# Nanobody substitutions against a beta-lactamase-inhibitor-like, PepSY-like protein

The target was a beta-lactamase-inhibitor-like, PepSY-like protein from Flavobacteriaceae.

Target sequence: MTSEAIHTEIIDRKTVDDIEIIQENPDNYPKGKSNIYAKNSEGKIVWYAELPLTGDIYPNPIQWNKSLNAKAKNWDEFYVDNQDTFTVSSWHSYTVSISYETGKIIQSEFTK

Starting nanobody, numbered sequentially along the chain: EVQLVESGGGLVQAGGSLRLSCVASGISIKDHSLAWYRQPPGNERDWVATISDDSTYYADSVKGRFTVSRDNAKNTLYLQMNSLEPEDTATYYCWDSYKGIWGQGTLVTVSS

Co-folded model of the target and the binder:
């Protein structure tokens, strides 16, 4: 099912199993709401991606099928492949790994 | 070493056209989500266009004027920009979702 935008233009989307993950343009997005969300096959929102801080937003592009490496010793090891998560950086400089299943942050690092 | 290198920027009069290229080395861009962003002078980096799987997405300000595409055999992402306006003046960056990396940028200046 093709999803329609809720508030602003769709920047990117990906289907994982039976859900569709959508990122909308953060410009003019409603305050307090996450601009990344998931829809099920019926077009209903099943989650909004957790924000690392109240009032944060995700302006940076998504790295699909990646998570943070909690045991990284250097920059080359910072990201690892993970088919269950995506990774994205917030306006307030948190880089987070988010579960496709729940939309919850499973790892978070301050990166600036 | 993985790199993205943009080219094709320059000075153009309003109503003109430019084609930007982003050549990837050290990685294949096949099956990646790839995007163009731009940073107007003195402003934040804004989303322009995304190519993900076989779908393309455009910011409202560029719809109908810009076309994003890729040539997997040349490992190159393109942005065809038509009917350029002074508000399109910016440094344009390409981005690869798999590595989470940016190119160095190419400057586009649109004069009235």
């Amino acid at each position: 099912m093709t999803s329609e935008a809720i508030h602003t233009e769709i920047i990117d989307r990906k289907t994982v199993d039976d859900i569709e993950i959508i990122q909308e343009n953060p410009d003019n997005y409603p305050k307090g709401k996450s601009n990344i969300y998931a829809k099920n096959s019926e077009g209903k929102i099943v989650w909004y991606a957790e924000l690392p801080l109240t009032g944060d937003i995700y302006p940076n592009p998504i790295q699909w099928n990646k998570s943070l490496n909690a045991k990284a010793k250097n920059w080359d090891e910072f990201y690892v492949d993970n088919q269950d998560t995506f990774t994205v950086s917030s306006w307030h400089s948190y880089t987070v790994s988010i579960s496709y299943e729940t939309g919850k942050i499973i790892q978070s690092e301050f990166t600036k | 070493e993985v790199q993205l290198v943009e080219s094709g920027g320059g000075l153009v009069q309003a109503g003109g056209s430019l084609r930007l290229s982003c050549v990837a080395s050290g990685i294949s861009i096949k099956d990646h989500s790839l995007a163009w962003y731009r940073q107007p002078p003195g402003n934040e980096r804004d989303w322009v266009a995304t190519i993900s799987d076989d779908s393309t997405y455009y910011a409202d300000s560029v719809k109908g004027r810009f076309t994003v595409s890729r040539d997997n055999a040349k490992n190159t992402l393109y942005l065809q920009m038509n009917s350029l306006e002074p508000e399109d003046t910016a440094t344009y960056y390409c981005w690869d979702s798999y590595k989470g990396i940016w190119g160095q940028g190419t400057l586009v200046t649109v004069s009235s």

All structures and binding outcomes here were computed, and none was measured.

1. Gly100Glu, in the binder's CDR3, moved predicted binding downward. Gly100 had only grazed target Gln63, and the glutamate variant could not be placed on the target with confidence. With so little contact to lose, the cost may have come from crowding or from the loss of glycine's backbone freedom. The starting sequence remained the working design.

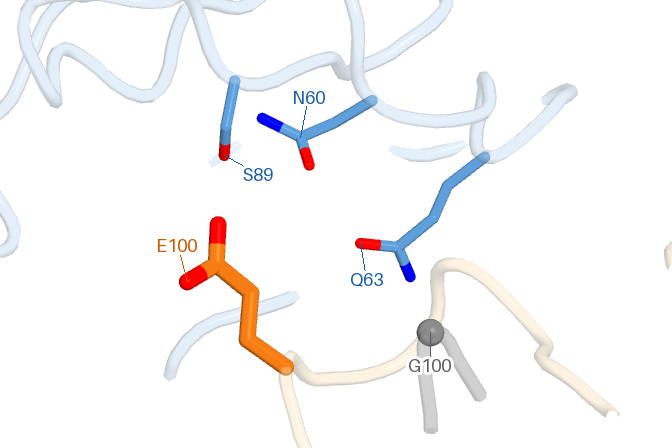
Gly100Glu overlaid on the earlier pose, with the old residue in gray, the new side chain in orange and target Asn60, Gln63 and Ser89 in blue. Throughout, dashed lines are the polar contacts of just the one model drawn; the text counts only contacts that most of the models share.

2. The predicted affinity of the Thr50Ser variant came out behind that of the working design. In CDR2, Thr50 had hydrogen-bonded to the backbone of target Ile11 and rested against target Asp12. Serine retained the hydroxyl and lacked only a methyl group, which may have helped packing in this version of the interface, but there was no reliable model of the variant complex to check. Thr50 stayed.

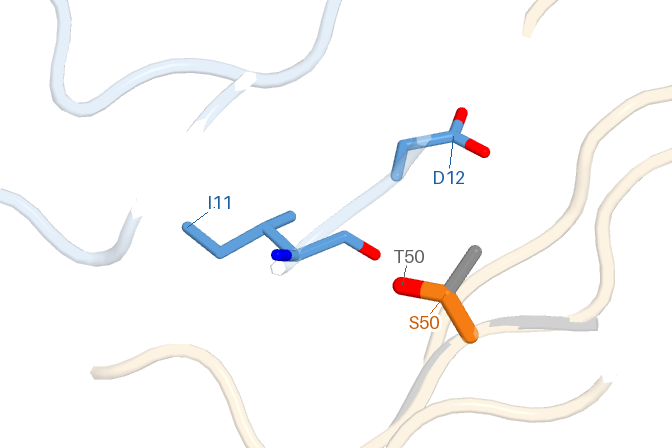
Thr50Ser overlaid on the earlier pose, beside target Ile11 and Asp12.

3. In this binder, Tyr57Arg greatly reduced predicted binding. The CDR2 tyrosine had lain along target Ile10, Ile11, Asp12 and Arg13 and hydrogen-bonded to Arg13. The variant's placement was uncertain. Arginine probably replaced the flat ring poorly, and it would have brought a positive charge close to the target's own arginine. Tyr57 was kept.

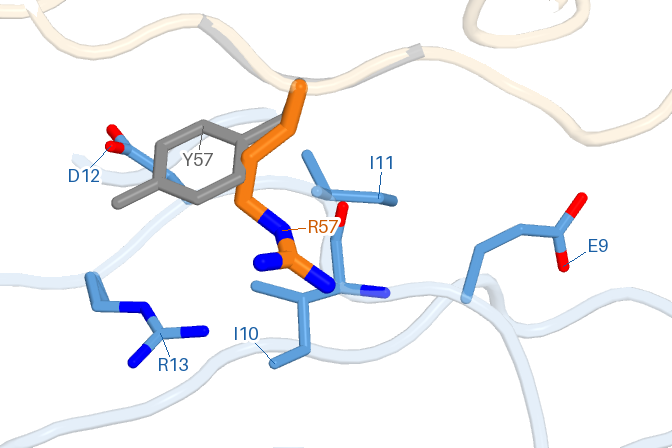
Tyr57Arg overlaid on the earlier pose, along target Glu9 to Arg13.

4. The predicted effect of Ser97Arg on binding, judged against the working design, was a large reduction. Ser97, in CDR3, had made only faint contact with target Ile62, Gln63 and Trp64. No dependable complex emerged with arginine, whose long, charged side chain may have lacked room against this target loop. The substitution was dropped.

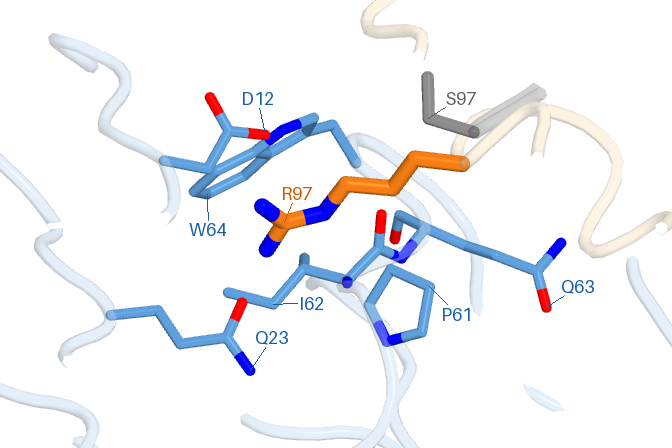
Ser97Arg overlaid on the earlier pose, near target Asp12, Gln23 and Pro61 to Trp64.

5. Variant Ser33Thr had a far lower computed affinity than the working design. The hydroxyl of Ser33, in CDR1, had hydrogen-bonded to target Asp12. Threonine could in principle have done the same, yet the variant had no well-defined binding mode. Its extra methyl perhaps crowded the site or turned the hydroxyl away from the carboxylate. Ser33 stayed.

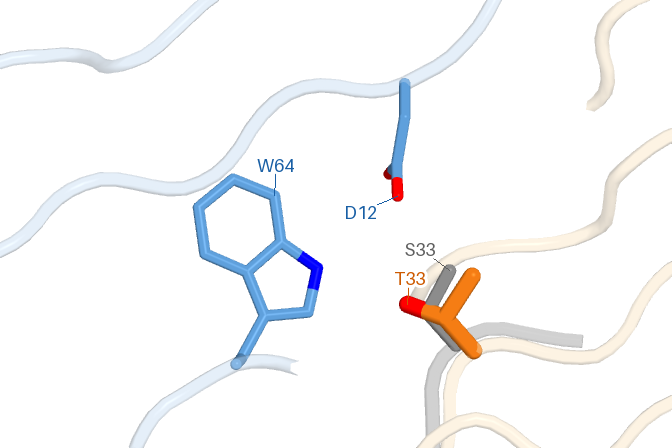
Ser33Thr with target Asp12 and Trp64.

6. Introducing Ser52Tyr into the binder sharply lowered its predicted affinity. Ser52, in CDR2, had been another hydrogen-bond partner of target Asp12. Tyrosine carries its hydroxyl much farther from the backbone, so it likely could not keep that bond while fitting its ring. The variant could not be positioned reliably and was set aside.

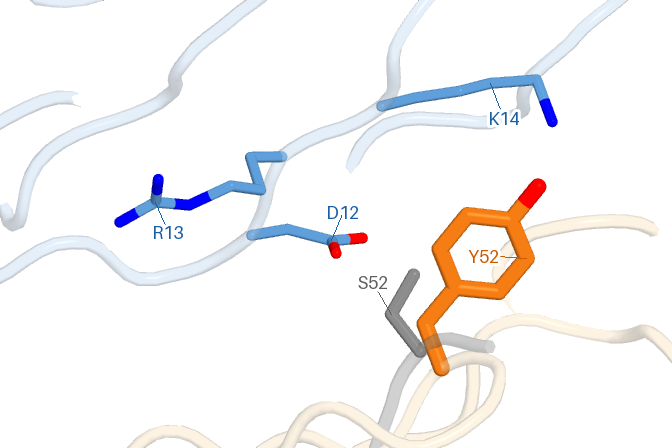
Ser52Tyr overlaid on the earlier pose, beside target Asp12, Arg13 and Lys14.

7. For Tyr98Arg, the direction of predicted binding was downward. The CDR3 tyrosine had leaned against target Lys66, a pairing in which an aromatic ring can suit both the hydrocarbon chain and the charge of lysine. Arginine may have turned this into repulsion, although the modelled complex was too uncertain to show it. Tyr98 was retained.

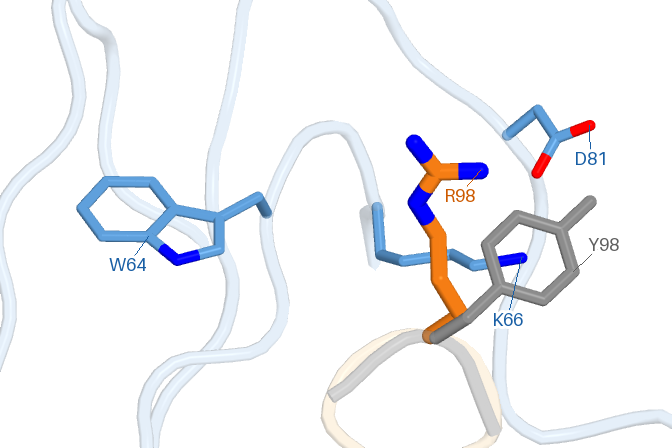
Tyr98Arg with target Trp64, Lys66 and Asp81.

8. Set against the working design, the Ser97Ala variant came out far behind in predicted affinity. Serine's light contacts with target Ile62, Gln63 and Trp64 did not explain so large a loss, and alanine gave no trustworthy pose. Bulk alone could no longer account for the results at this position. Both alanine and arginine lacked the hydroxyl, which suggested that it mattered. Ser97 stayed.

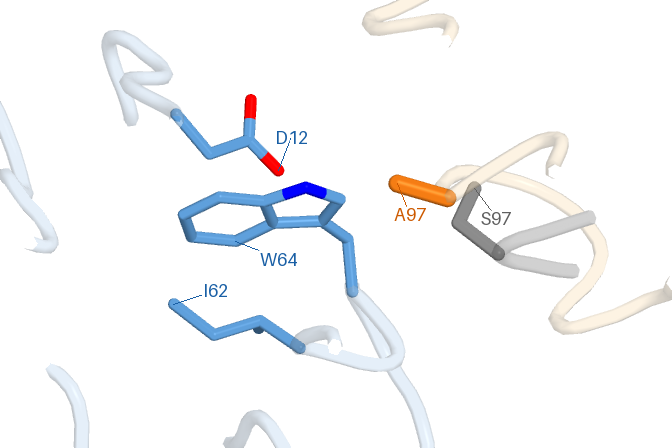
Ser97Ala with target Asp12, Ile62 and Trp64.

9. In this binder, Lys99Ser boosted predicted binding. The CDR3 lysine had just brushed target Gln63, and serine brushed both Gln63 and target Tyr79. These marginal contacts did not explain the gain, though a short, neutral side chain may have suited the loop better than a long, charged one. The variant became the working design.

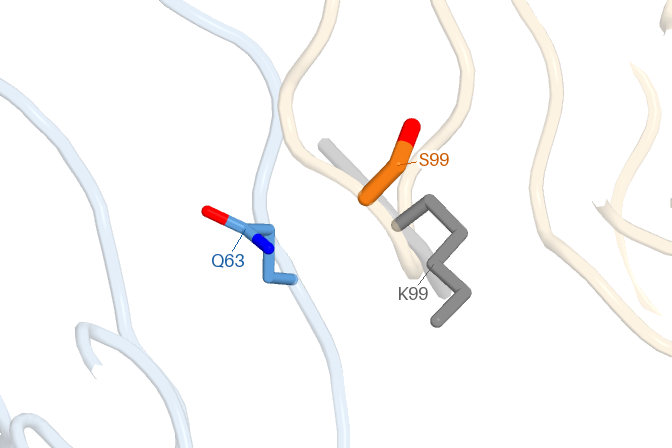
Lys99Ser with target Gln63.

10. The predicted effect of Trp95Tyr on binding, judged against the new working design, was a large improvement. In CDR3, Trp95 had packed against target Pro61, Ile62 and Gln63. Tyrosine kept a ring on Pro61 and added a hydrogen bond to the backbone of Ile62, apparently matching both the nonpolar and polar parts of this loop. Elsewhere, binder Trp47 gained packing with target Ile10, binder Thr50 gained packing with target Ile11, and binder Asp53 formed a salt bridge with target Arg13. Binder Asp46 no longer sat near the like charge of target Asp27. In exchange, binder Ser52 lost its bond to target Asp12, and binder Tyr57 its packing with target Ile11. Trp95Tyr was carried forward.

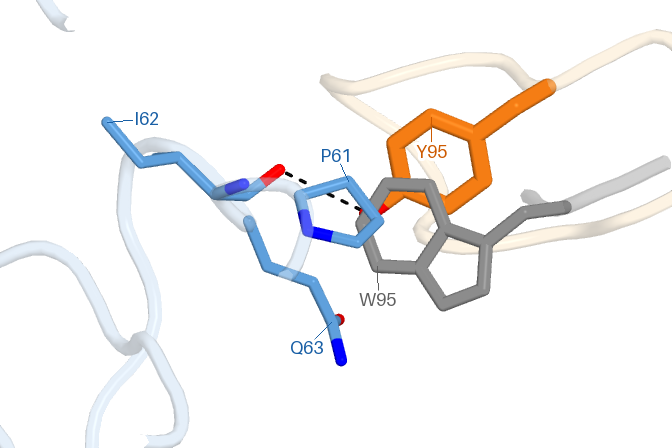
Trp95Tyr with target Pro61, Ile62 and Gln63.

11. Variant Tyr57Asp had a much lower predicted affinity than the working design. By this step the CDR2 ring lay against target Thr2, Ile10 and Arg13, whereas the aspartate variant had no settled orientation. A negative charge might have seemed suited to Arg13, but both charges had now fared badly here, pointing to the lost aromatic surface as the likely common cause. Tyr57 stayed.

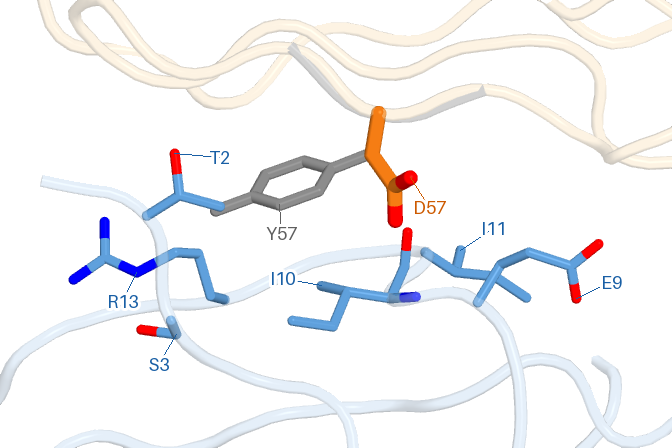
Tyr57Asp overlaid on the earlier pose, near target residues including Thr2, Ile10 and Arg13.

12. Introducing Ser97Asp greatly lowered the binder's modelled affinity. In the working design, Ser97 now hydrogen-bonded to target Asp12, and its backbone paired with that of target Trp64. Aspartate would have set one carboxylate against another in place of a hydrogen-bond donor, a plausible reason why no convincing complex was found. The substitution was not kept.

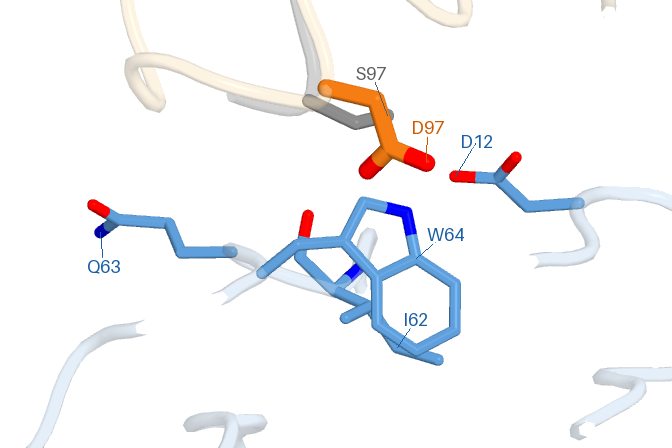
Ser97Asp overlaid on the earlier pose, near target Asp12 and Ile62 to Trp64.

13. Tyr95Ile sent predicted binding steeply downward. Tyr95 had covered target Pro61 while bonding to the backbone of target Ile62. Isoleucine was hydrophobic but shorter, with neither ring nor hydroxyl, so it could not make that side-chain bond and probably fitted the proline less well. Its pose remained unresolved, and Tyr95 was retained.

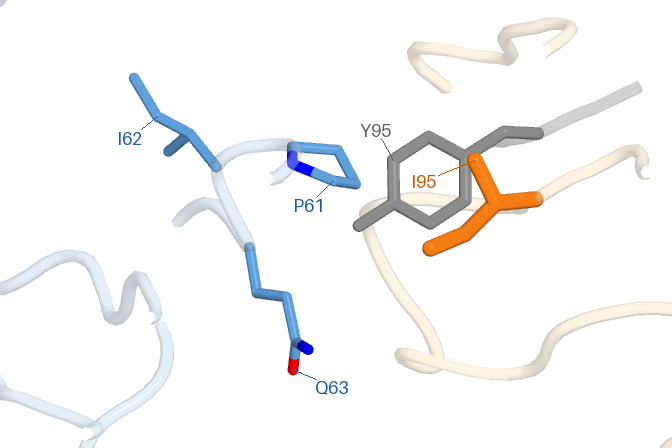
Tyr95Ile with target Pro61, Ile62 and Gln63.

14. The computed affinity of the Tyr95Leu variant came out far behind that of the working design. Leucine branches farther from the backbone than isoleucine, yet it too gave no reliable complex, so the branch point was unlikely to be the problem. Together with the tryptophan result, this suggested that target Pro61 and Ile62 preferred a ring bearing a well-placed hydrogen-bonding group. Tyr95 stayed.

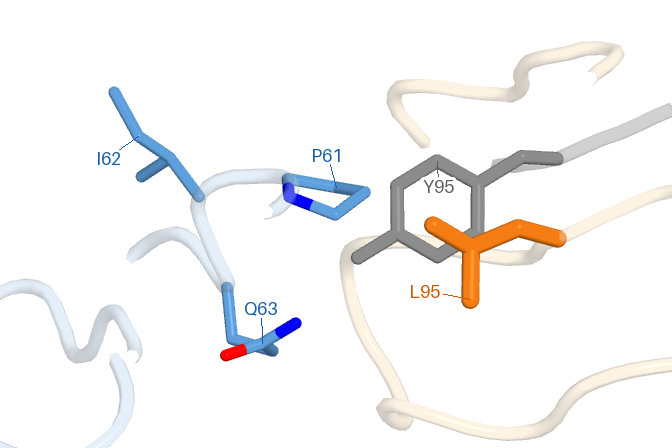
Tyr95Leu with target Pro61, Ile62 and Gln63.

15. In this binder, Ser97Ile strongly reduced predicted binding. Isoleucine had no hydroxyl to offer target Asp12, and its bulk might have disturbed the backbone pairing with target Trp64, though the model was too doubtful to tell. Basic, acidic, small and bulky nonpolar replacements had all done far worse, consistent with a need for serine's compact hydroxyl. Ser97 was kept.

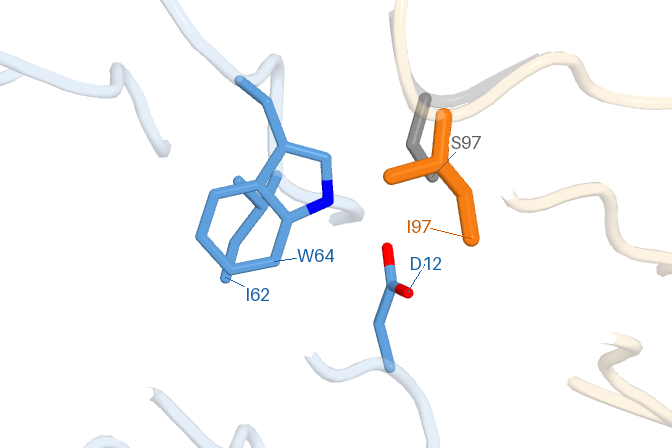
Ser97Ile overlaid on the earlier pose, near target Asp12, Ile62 and Trp64.

16. Judged against the current working design, the predicted effect of Thr50Ser on binding was an improvement. Serine kept the hydrogen bond to the backbone of target Ile11 but gave up threonine's packing against that residue, and binder Asp60 stopped packing against target Glu9. These losses did not explain the gain. The same substitution had done worse in step 2, before Lys99Ser and Trp95Tyr were present, so the value of the methyl group appeared to depend on the surrounding interface. Thr50Ser joined the working design.

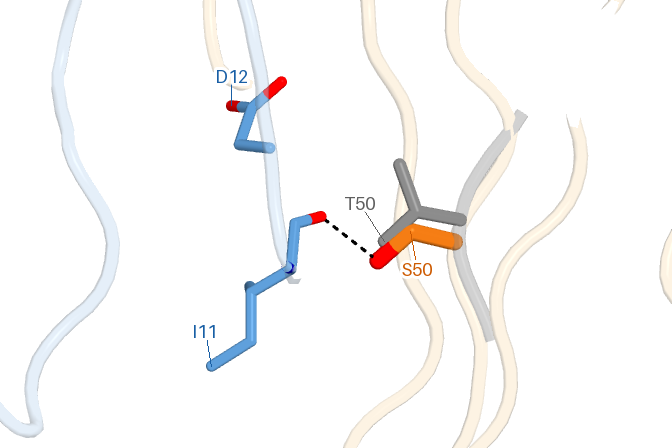
Thr50Ser with target Ile11 and Asp12.

17. Variant Gly100Ser had a far lower predicted affinity than the working design. Gly100 had still only skimmed target Gln63, which did not account for the drop, and the variant could not be placed securely. Since a small neutral side chain had now hurt, as glutamate had, CDR3 may have needed glycine's backbone angles or its lack of bulk. Gly100 stayed.

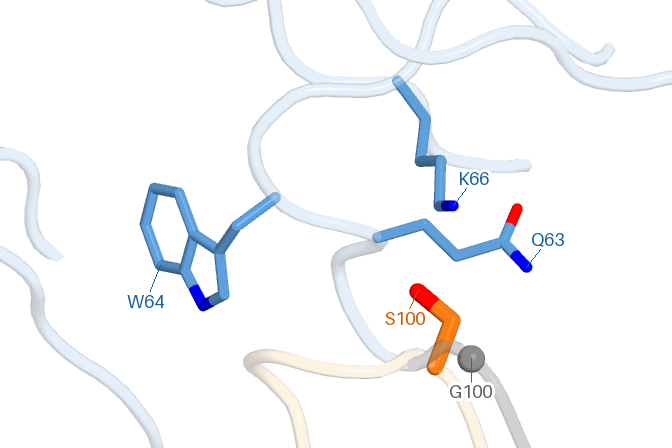
Gly100Ser with target Gln63, Trp64 and Lys66.

18. Introducing Ser33Thr into the current working design sharply lowered its predicted affinity. Ser33 had retained its hydrogen bond to target Asp12, and threonine again left the binding mode uncertain. Unlike the result at binder position 50, this one held in both backgrounds, suggesting a persistent lack of room for the methyl. Ser33 was retained.

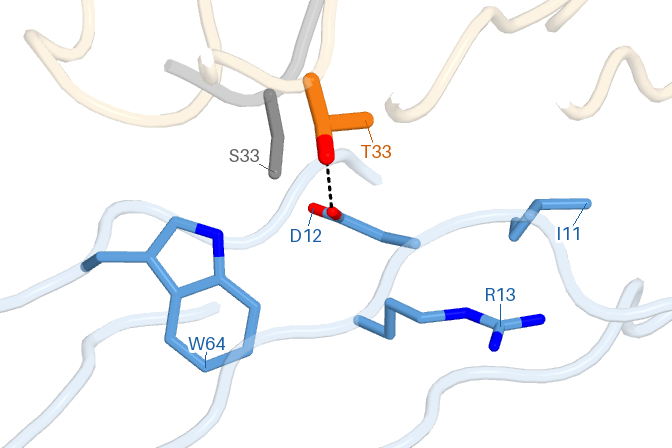
Ser33Thr with target Ile11, Asp12, Arg13 and Trp64.

19. For Asp53Glu, the direction of predicted binding was upward. In the working design, this CDR2 aspartate had been left only just within reach of target Arg13. Glutamate, one methylene longer, formed a salt bridge with Arg13, packed against target Lys14 and Thr15, and hydrogen-bonded to both the backbone and side chain of Thr15. Binder Ser52 regained its bond to target Asp12, binder Ser55 bonded to target Arg13, and binder Asp60 again packed against target Glu9. The added reach seemed to outweigh bringing Glu53 near the like charge of target Glu20. The substitution was kept.

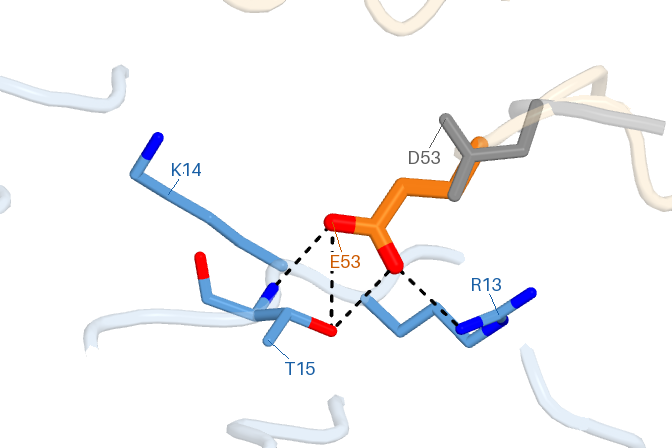
Asp53Glu with target Arg13, Lys14 and Thr15.

The best design overall carried Thr50Ser, Asp53Glu, Trp95Tyr and Lys99Ser. It was predicted to bind far better than the starting nanobody, and its interface was modelled with confidence.

Final sequence: EVQLVESGGGLVQAGGSLRLSCVASGISIKDHSLAWYRQPPGNERDWVASISEDSTYYADSVKGRFTVSRDNAKNTLYLQMNSLEPEDTATYYCYDSYSGIWGQGTLVTVSS

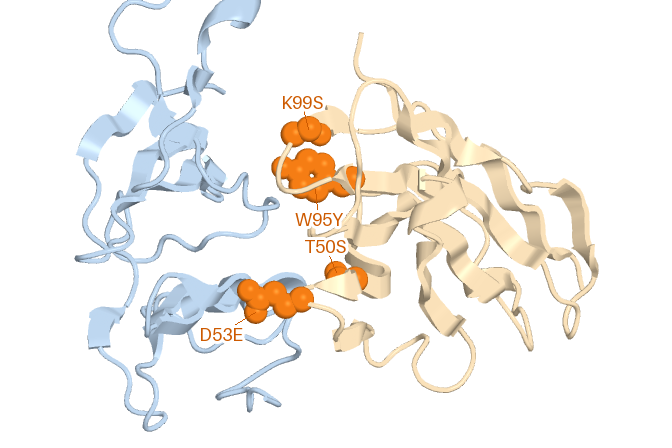
The final complex, with the target in pale blue, the binder in pale orange and the side chains that differ from the start as orange spheres.

Along the target strand from Ile11 to Thr15, the predictions favored small hydroxyl side chains and a long acidic one. Binder Ser33, Ser52 and Ser97 hydrogen-bonded to target Asp12, and every replacement tried at those positions was predicted to bind far worse. Binder Ser50 bonded to the backbone of target Ile11, though it was preferred to threonine only in the later background. At binder position 53, glutamate reached target Arg13 and Thr15 better than aspartate did.

The predictions also favored tyrosines around this polar center. Binder Tyr57 lay against target Ile10 and Arg13, binder Tyr95 met target Pro61 and the Ile62 backbone, and binder Tyr98 engaged target Lys14, Trp64 and Lys66. In the binder's framework, Tyr37 and Trp102 rested on target Pro61, and Trp47 on target Glu9 to Ile11, although these positions were never varied. In CDR3, glycine was preferred at 100 and serine over lysine at 99, despite their slight contacts.

The changes to avoid, by these predictions, were enlarging the serines around target Asp12 or removing their hydroxyls, exchanging the tested tyrosines for charged or aliphatic residues, and adding a side chain at binder position 100.